Side-chain changes in a minibinder against Q553D3

The starting design is a 105-residue minibinder that lays a sheet of strands across a largely helical face of its target, the protein with UniProt accession Q553D3. Every structure and binding change described here is a computational prediction, not an experimental observation.

Target sequence: NRFKSVNELYSTELSYLNSLLILRDFYFIPMEVEARVTKLFKSEEINKVFSNLKSILQISTEITHLLEERLSVSPVKIGDIFVKFAPIFKIYVEYVNNFDKVAPQLKAMTENPQSKKFFSEQRNKSRVATDINSLLIMPVQRCPRYELLLREILKHTQEDHVEFKNIKSAYESIKDINKYINDR

Starting design: GSVKLVETTVDGIRVEVGEDGNKLFIVITVEGLTPEEAKEIAERLKELAEELAKKLGLEVYIIVEIRNGRVRIMVMVEGDSPEKLREFAERVIEEARKLAEKLGK

Folding the sequences together gives this model.
């Protein structure tokens, strides 16, 4: 039903945001500290791994805030959020285009035993079973996931529903952005 | 790294700034507003941000949410000049404070 599909959009956004926060708090920030203090990492290595993660994190933070507010009111209206954010999602092109460089960069860094130890320790602190590579791929997967989630919401939205026009516009906008990202 | 500036005041205005390469994010939250005040602040800040970005040759994206006496505005601005990005942020934040102060915030 429509309610379940909208809640799935929200719950997966929250899970996505949490994964981005883990990347920031247990990897990105600590790696920047080590770059300054111990010189374990170079800034250029860190930038190759994370690309524009901070921008993606900010966008997910705002989407999450908006979804939480919208889910507290009936009828639930969320399509306009994605229509408004669609142009901003173009920043995902940078992250996606950089992603082929991430695994080789991490492999090169972990040839240093001290770096390998650092990543192991941070993973343990995060209490997340998955490794950093599994977290780093999530932004690559998110925009295609938005398209599928919006399509499912649209399927459960009757044409006379107050939200039909906005959900349809959101789906088509995200579909266009996914084509844009894929073509680049 | 990026520089974040977080200001919290007792008058209910909050400003967060995040930096990522050639992009700057400014999130402004103002609370305790009447519906008319919220609409006025949102419209004035959006107009200023758009005009200023055009003047400085910057790209800007603005998301505005008004709910229950709160305005939340996310401004993403991007450009090649760190100096112009900082000028943009400083002027938008200052105008937000002036508008909140004028409305008794």
């Amino acid at each position: 039903n429509r309610f379940k599909s909208v809640n799935e959009l929200y719950s997966t956004e929250l899970s996505y945001l949490n994964s981005l926060l883990i990347l920031r708090d247990f990897y990105f920030i600590p790696m920047e500290v080590e770059a300054r203090v111990t010189k374990l990492f170079k800034s250029e290595e860190i930038n190759k791994v994370f690309s524009n993660l901070k921008s993606i994190l900010q966008i997910s933070t705002e989407i999450t805030h908006l979804l939480e507010e919208r889910l507290s009111v009936s009828p639930v209206k969320i399509g306009d959020i994605f229509v408004k954010f669609a142009p901003i999602f173009k920043i995902y092109v940078e992250y996606v285009n950089n992603f082929d460089k991430v695994a080789p960069q991490l492999k090169a860094m972990t040839e240093n035993p001290q770096s390998k130890k650092f990543f192991s320790e941070q993973r343990n602190k995060s209490r997340v079973a998955t490794d950093i590579n599994s977290l780093l791929i999530m932004p690559v997967q998110r925009c295609p996931r938005y398209e599928l989630l919006l399509r499912e919401i649209l399927k459960h939205t009757q044409e006379d529903h107050v939200e039909f026009k906005n959900i349809k516009s959101a789906y088509e906008s995200i579909k266009d952005i996914n084509k844009y990202i894929n073509d680049r | 790294g990026s520089v974040k500036l977080v200001e919290t005041t007792v008058d209910g205005i909050r400003v967060e700034v995040g930096e990522d390469g050639n992009k700057l994010f400014i999130v402004i939250t103002v609370e305790g507003l009447t519906p008319e005040e919220a609409k006025e602040i949102a419209e004035r800040l959006k107009e200023l941000a758009e005009e200023l970005a055009k003047k400085l040759g910057l790209e800007v994206y603005i998301i505005v949410e008004i709910r229950n006496g709160r305005v939340r505005i996310m401004v993403m601005v991007e450009g090649d000049s760190p100096e112009k990005l900082r000028e943009f942020a400083e002027r938008v934040i200052e105008e937000a404070r002036k508008l909140a102060e004028k409305l008794g915030k």

In the middle of the interface, binder Tyr61, Ile63, Met74 and Met76 cover a hydrophobic patch around target Phe85, Ile88 and Ile91. On one side, binder Asp20 hydrogen-bonds to target Ser55. On another, binder Glu65, Arg70 and Arg72 form salt bridges with target Arg70, Glu69 and Glu62, respectively. Each design is made from and compared with the template, meaning the best design so far.

The first design, I63F, changes a strand residue that rests against target Lys84, Phe85 and Ile88. Benchmarked against the template, it ranks far lower for predicted binding. No reliable bound arrangement emerges, so a clash from the larger ring is only a possible explanation.

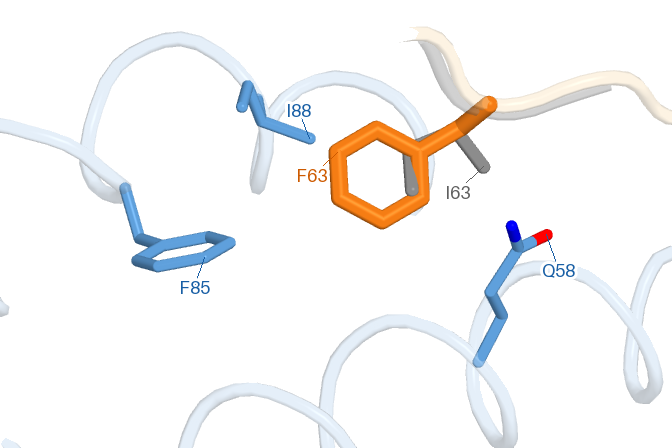
I63F with target Gln58, Phe85 and Ile88, showing the old side chain in gray, the new one in orange and target residues in blue. Throughout, dashed lines are the polar contacts of just the one model drawn; the discussion ignores those that don't recur across predictions.

V3K alters a binder loop where valine makes no lasting contact with the target. Adding it should make binding much weaker. The binder cannot be placed with confidence, perhaps because target Arg24 and Lys54 repel the added positive charge.

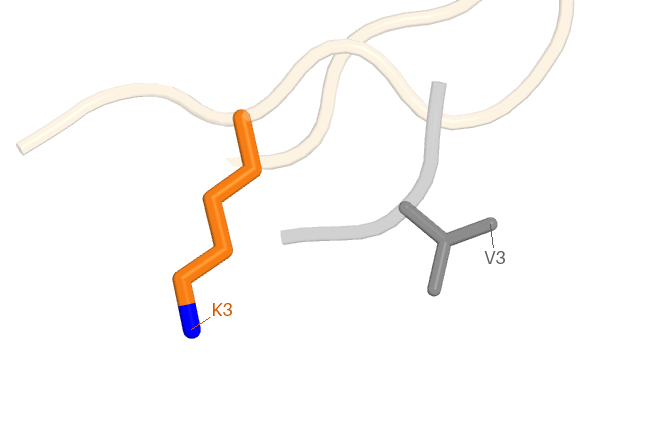
V3K in close-up, with no target residue near enough to draw.

V3H puts histidine in place of the same unengaged valine. Carrying it, the binder is expected to bind about as well as the template. His3 hydrogen-bonds to target Gln58, and binder Gly1 and Ser2 reach target Arg24. These contacts apparently add little, and valine stays.

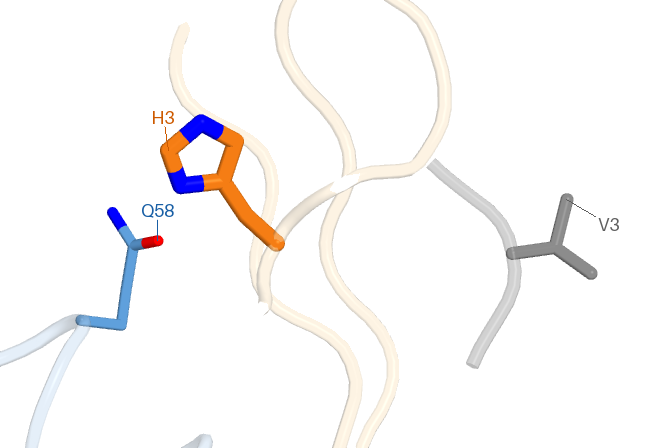
V3H beside target Gln58.

V3W swaps that valine for tryptophan. The change is predicted to help binding, and this design becomes the template. Trp3 lies against target Lys54 and Gln58, where its broad ring probably buries the carbon-rich parts of side chains that valine could not reach.

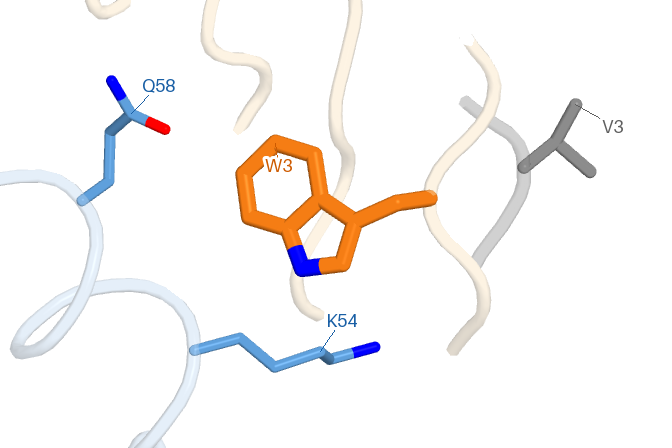
V3W with target Lys54 and Gln58.

D20Q replaces a strand aspartate that touches target Asn52 and Lys54 and hydrogen-bonds to the backbone and side chain of Ser55. Computed target engagement falls sharply, and no dependable pose remains. Glutamine is longer and uncharged, so it likely misses that hydrogen-bond geometry and loses the attraction to the lysine.

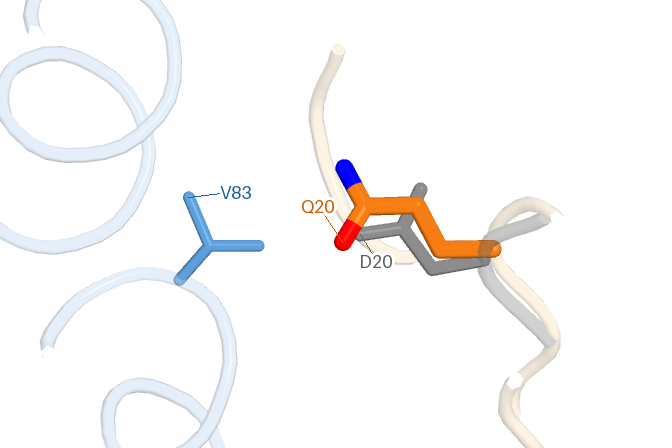
D20Q with target Val83.

I63V trims one carbon from the isoleucine facing target Lys84, Phe85 and Ile88. Set against the template, it ranks far lower for modelled binding. Its placement is uncertain, but the result suggests that hydrophobic character alone is not enough and that reach matters too.

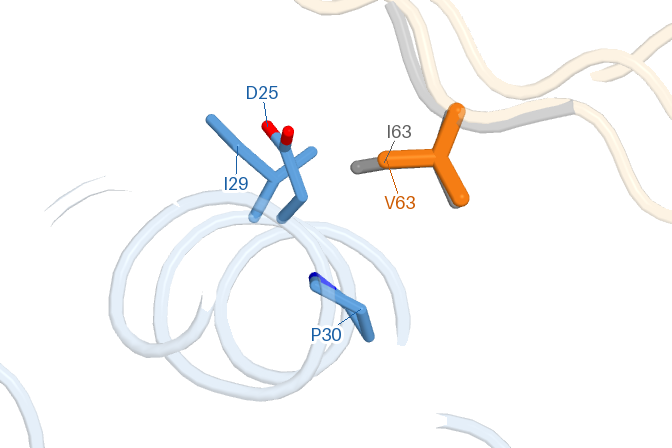
I63V with target Asp25, Ile29 and Pro30.

K23Y changes a strand lysine that leans on target Ile91 and forms a salt bridge with Glu94. This should tighten predicted binding, and it joins V3W in the template. Tyr23 gives up the salt bridge but stays against Ile91, while binder Glu59 and Tyr61 engage target Lys90. Some contacts elsewhere lapse, including that of binder Trp3 with target Gln58. A ring may cover Ile91 better than flexible lysine does, and the Lys90 contacts may also contribute.

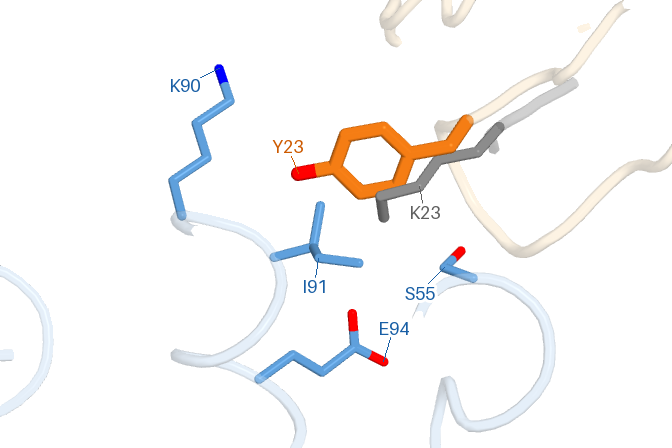
K23Y among target Ser55, Lys90, Ile91 and Glu94.

I63E introduces a negative charge where isoleucine meets target Lys84, Phe85 and Ile88. With it, the binder is expected to be much weaker than the template. The binder shifts, leaving Glu63 against target Leu66 and near the like-charged Glu69, and binder Asp20 loses its hydrogen bond to the backbone of target Ser55. A carboxylate probably suits neither the hydrophobic patch nor its acidic neighbor.

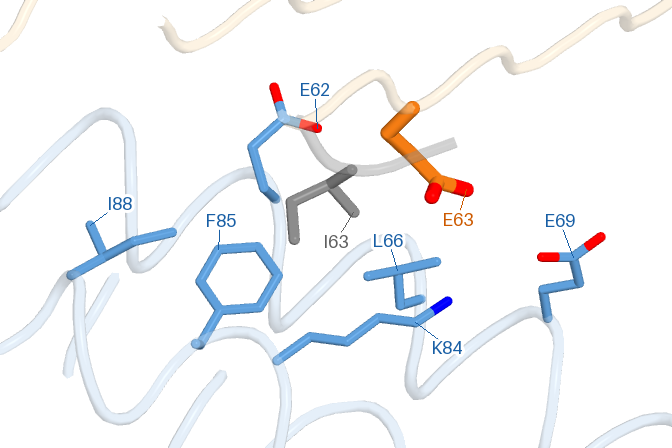
I63E with target Glu62, Leu66, Glu69, Lys84, Phe85 and Ile88.

M74F exchanges a strand methionine that touches target Glu62 and Phe85. The change is roughly neutral for predicted binding and is not kept. Phe74 meets the same partners, and binder Arg72 gains a hydrogen bond to target His65, while binder Ile63 parts from target Ile88. The ring seems to do much the same job as methionine.

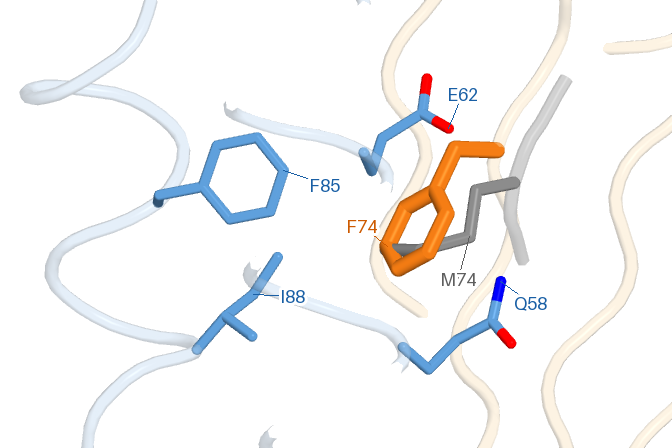
M74F with target Gln58, Glu62, Phe85 and Ile88.

M74Y places tyrosine at that methionine's site beside target Glu62 and Phe85. Modelled engagement is greatly reduced relative to the template. The binder adopts a different pose, with Tyr74 on target Ile88 and Ile91. Since phenylalanine is tolerated, the likely cause is the added hydroxyl, which is costly to bury without a well-placed partner.

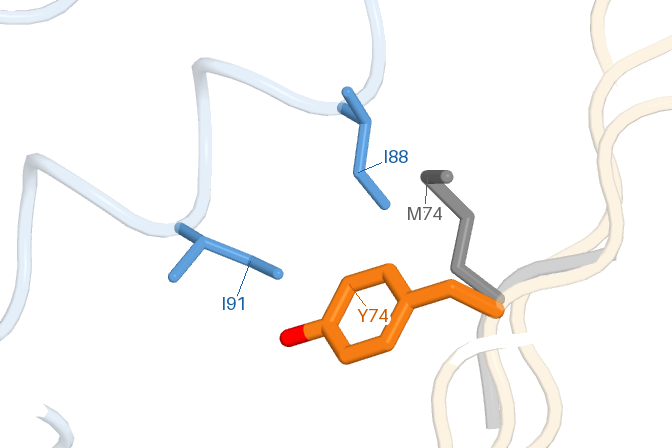
M74Y with target Ile88 and Ile91.

M74W substitutes tryptophan for the same methionine, again next to target Glu62 and Phe85. Compared with the template, it ranks higher for predicted binding and is carried forward with V3W and K23Y. Trp74 keeps those partners and extends to target Ile59 and Ile88, although binder Ile63 and Met76 lose touch with target Ile88 and Ile91, respectively. The larger ring system plausibly fills the space between the helices more completely than methionine or phenylalanine.

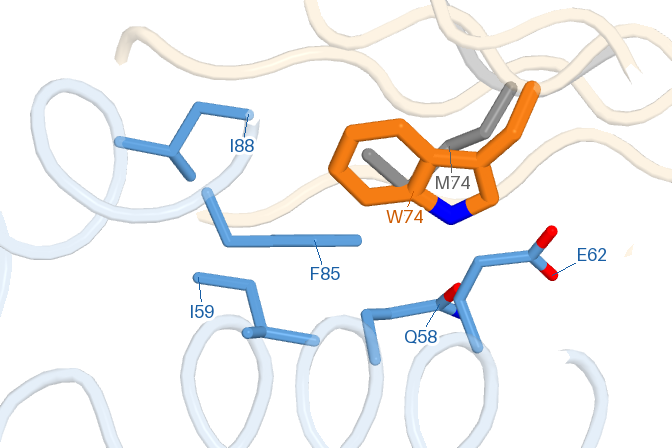
M74W among target Gln58, Ile59, Glu62, Phe85 and Ile88.

R72T replaces a strand arginine that pairs with the charge of target Glu62 and lies against His65, hydrogen-bonding to it. Adding this change should greatly weaken binding. The prediction yields no trustworthy pose, but short, neutral threonine presumably cannot supply arginine's reach or charge.

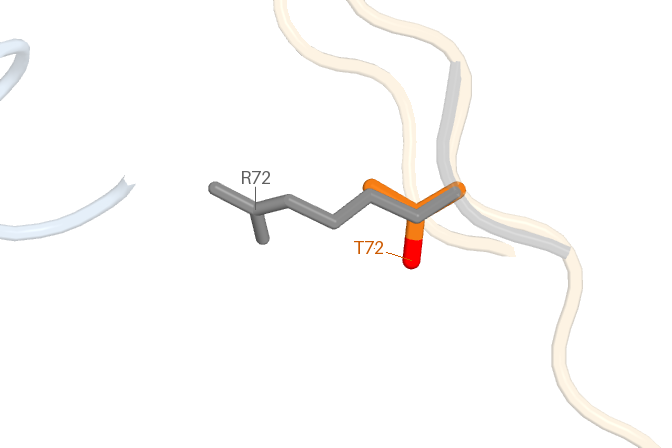
R72T in close-up, with no target residue within drawing range.

Y23I changes the tyrosine resting on target Ile91. Carrying isoleucine there, the binder is predicted to be far weaker than the template. Its position on the target is unresolved, so contacts offer no explanation. Lysine and tyrosine both extend farther, which suggests that a short, branched side chain cannot span the gap.

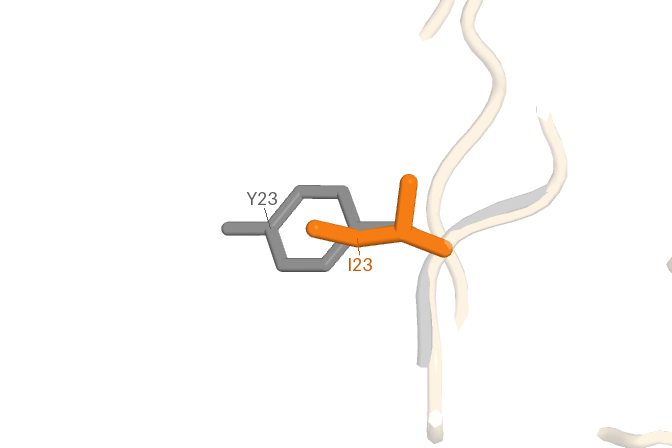
Y23I in close-up, with no target residue close enough to show.

W3D replaces the loop tryptophan, which in the current template nestles against target Arg24, Phe28, Leu53 and Lys54. The change is about neutral for computed binding, so tryptophan stays. Asp3 only grazes Arg24 and Lys54, while binder Ile63 and Met76 regain target Ile88 and Ile91. Attraction to the nearby positive charges may offset the lost packing, which would also fit the poor showing of lysine here.

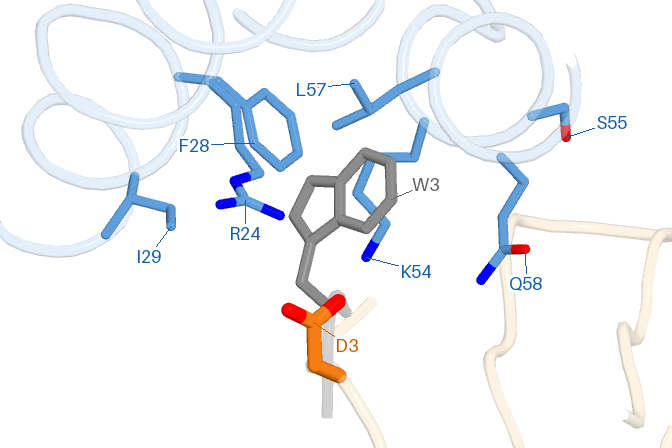
W3D with target Arg24, Phe28, Ile29, Lys54, Ser55, Leu57 and Gln58.

The best design overall is V3W+K23Y+M74W. It ranks far above the starting design for predicted binding, and its interface is modelled with confidence.

Final design: GSWKLVETTVDGIRVEVGEDGNYLFIVITVEGLTPEEAKEIAERLKELAEELAKKLGLEVYIIVEIRNGRVRIWVMVEGDSPEKLREFAERVIEEARKLAEKLGK

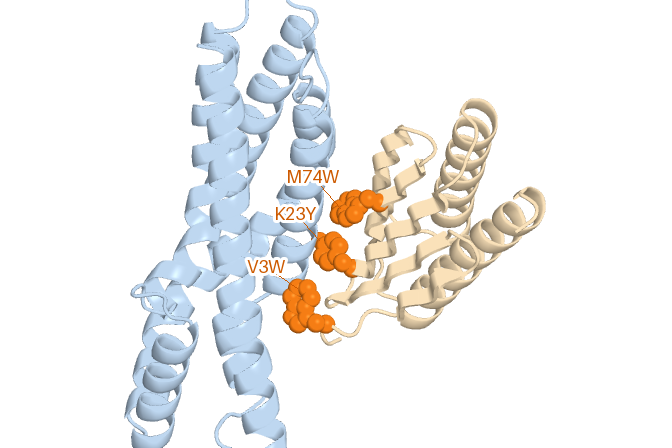
The whole final complex, with the target in pale blue, the binder in pale orange and the V3W+K23Y+M74W side chains as orange spheres.

The predictions favor a binder that fits closely over the target's hydrophobic patch of Ile59, Phe85, Ile88 and Ile91. Binder position 74 does best with tryptophan, accepts methionine or phenylalanine, and disfavors tyrosine. Position 63 prefers isoleucine to the larger, smaller and charged replacements tried. Position 23 favors tyrosine over lysine, and isoleucine is best avoided there.

Around that core, the predictions favor keeping binder Asp20 against target Lys54 and Ser55, and binder Arg72 against target Glu62 and His65, since the neutral substitute tried at each fares badly. At binder position 3, near target Arg24 and Lys54, a broad tryptophan ring and a negatively charged aspartate serve about equally, while lysine is the side chain to avoid.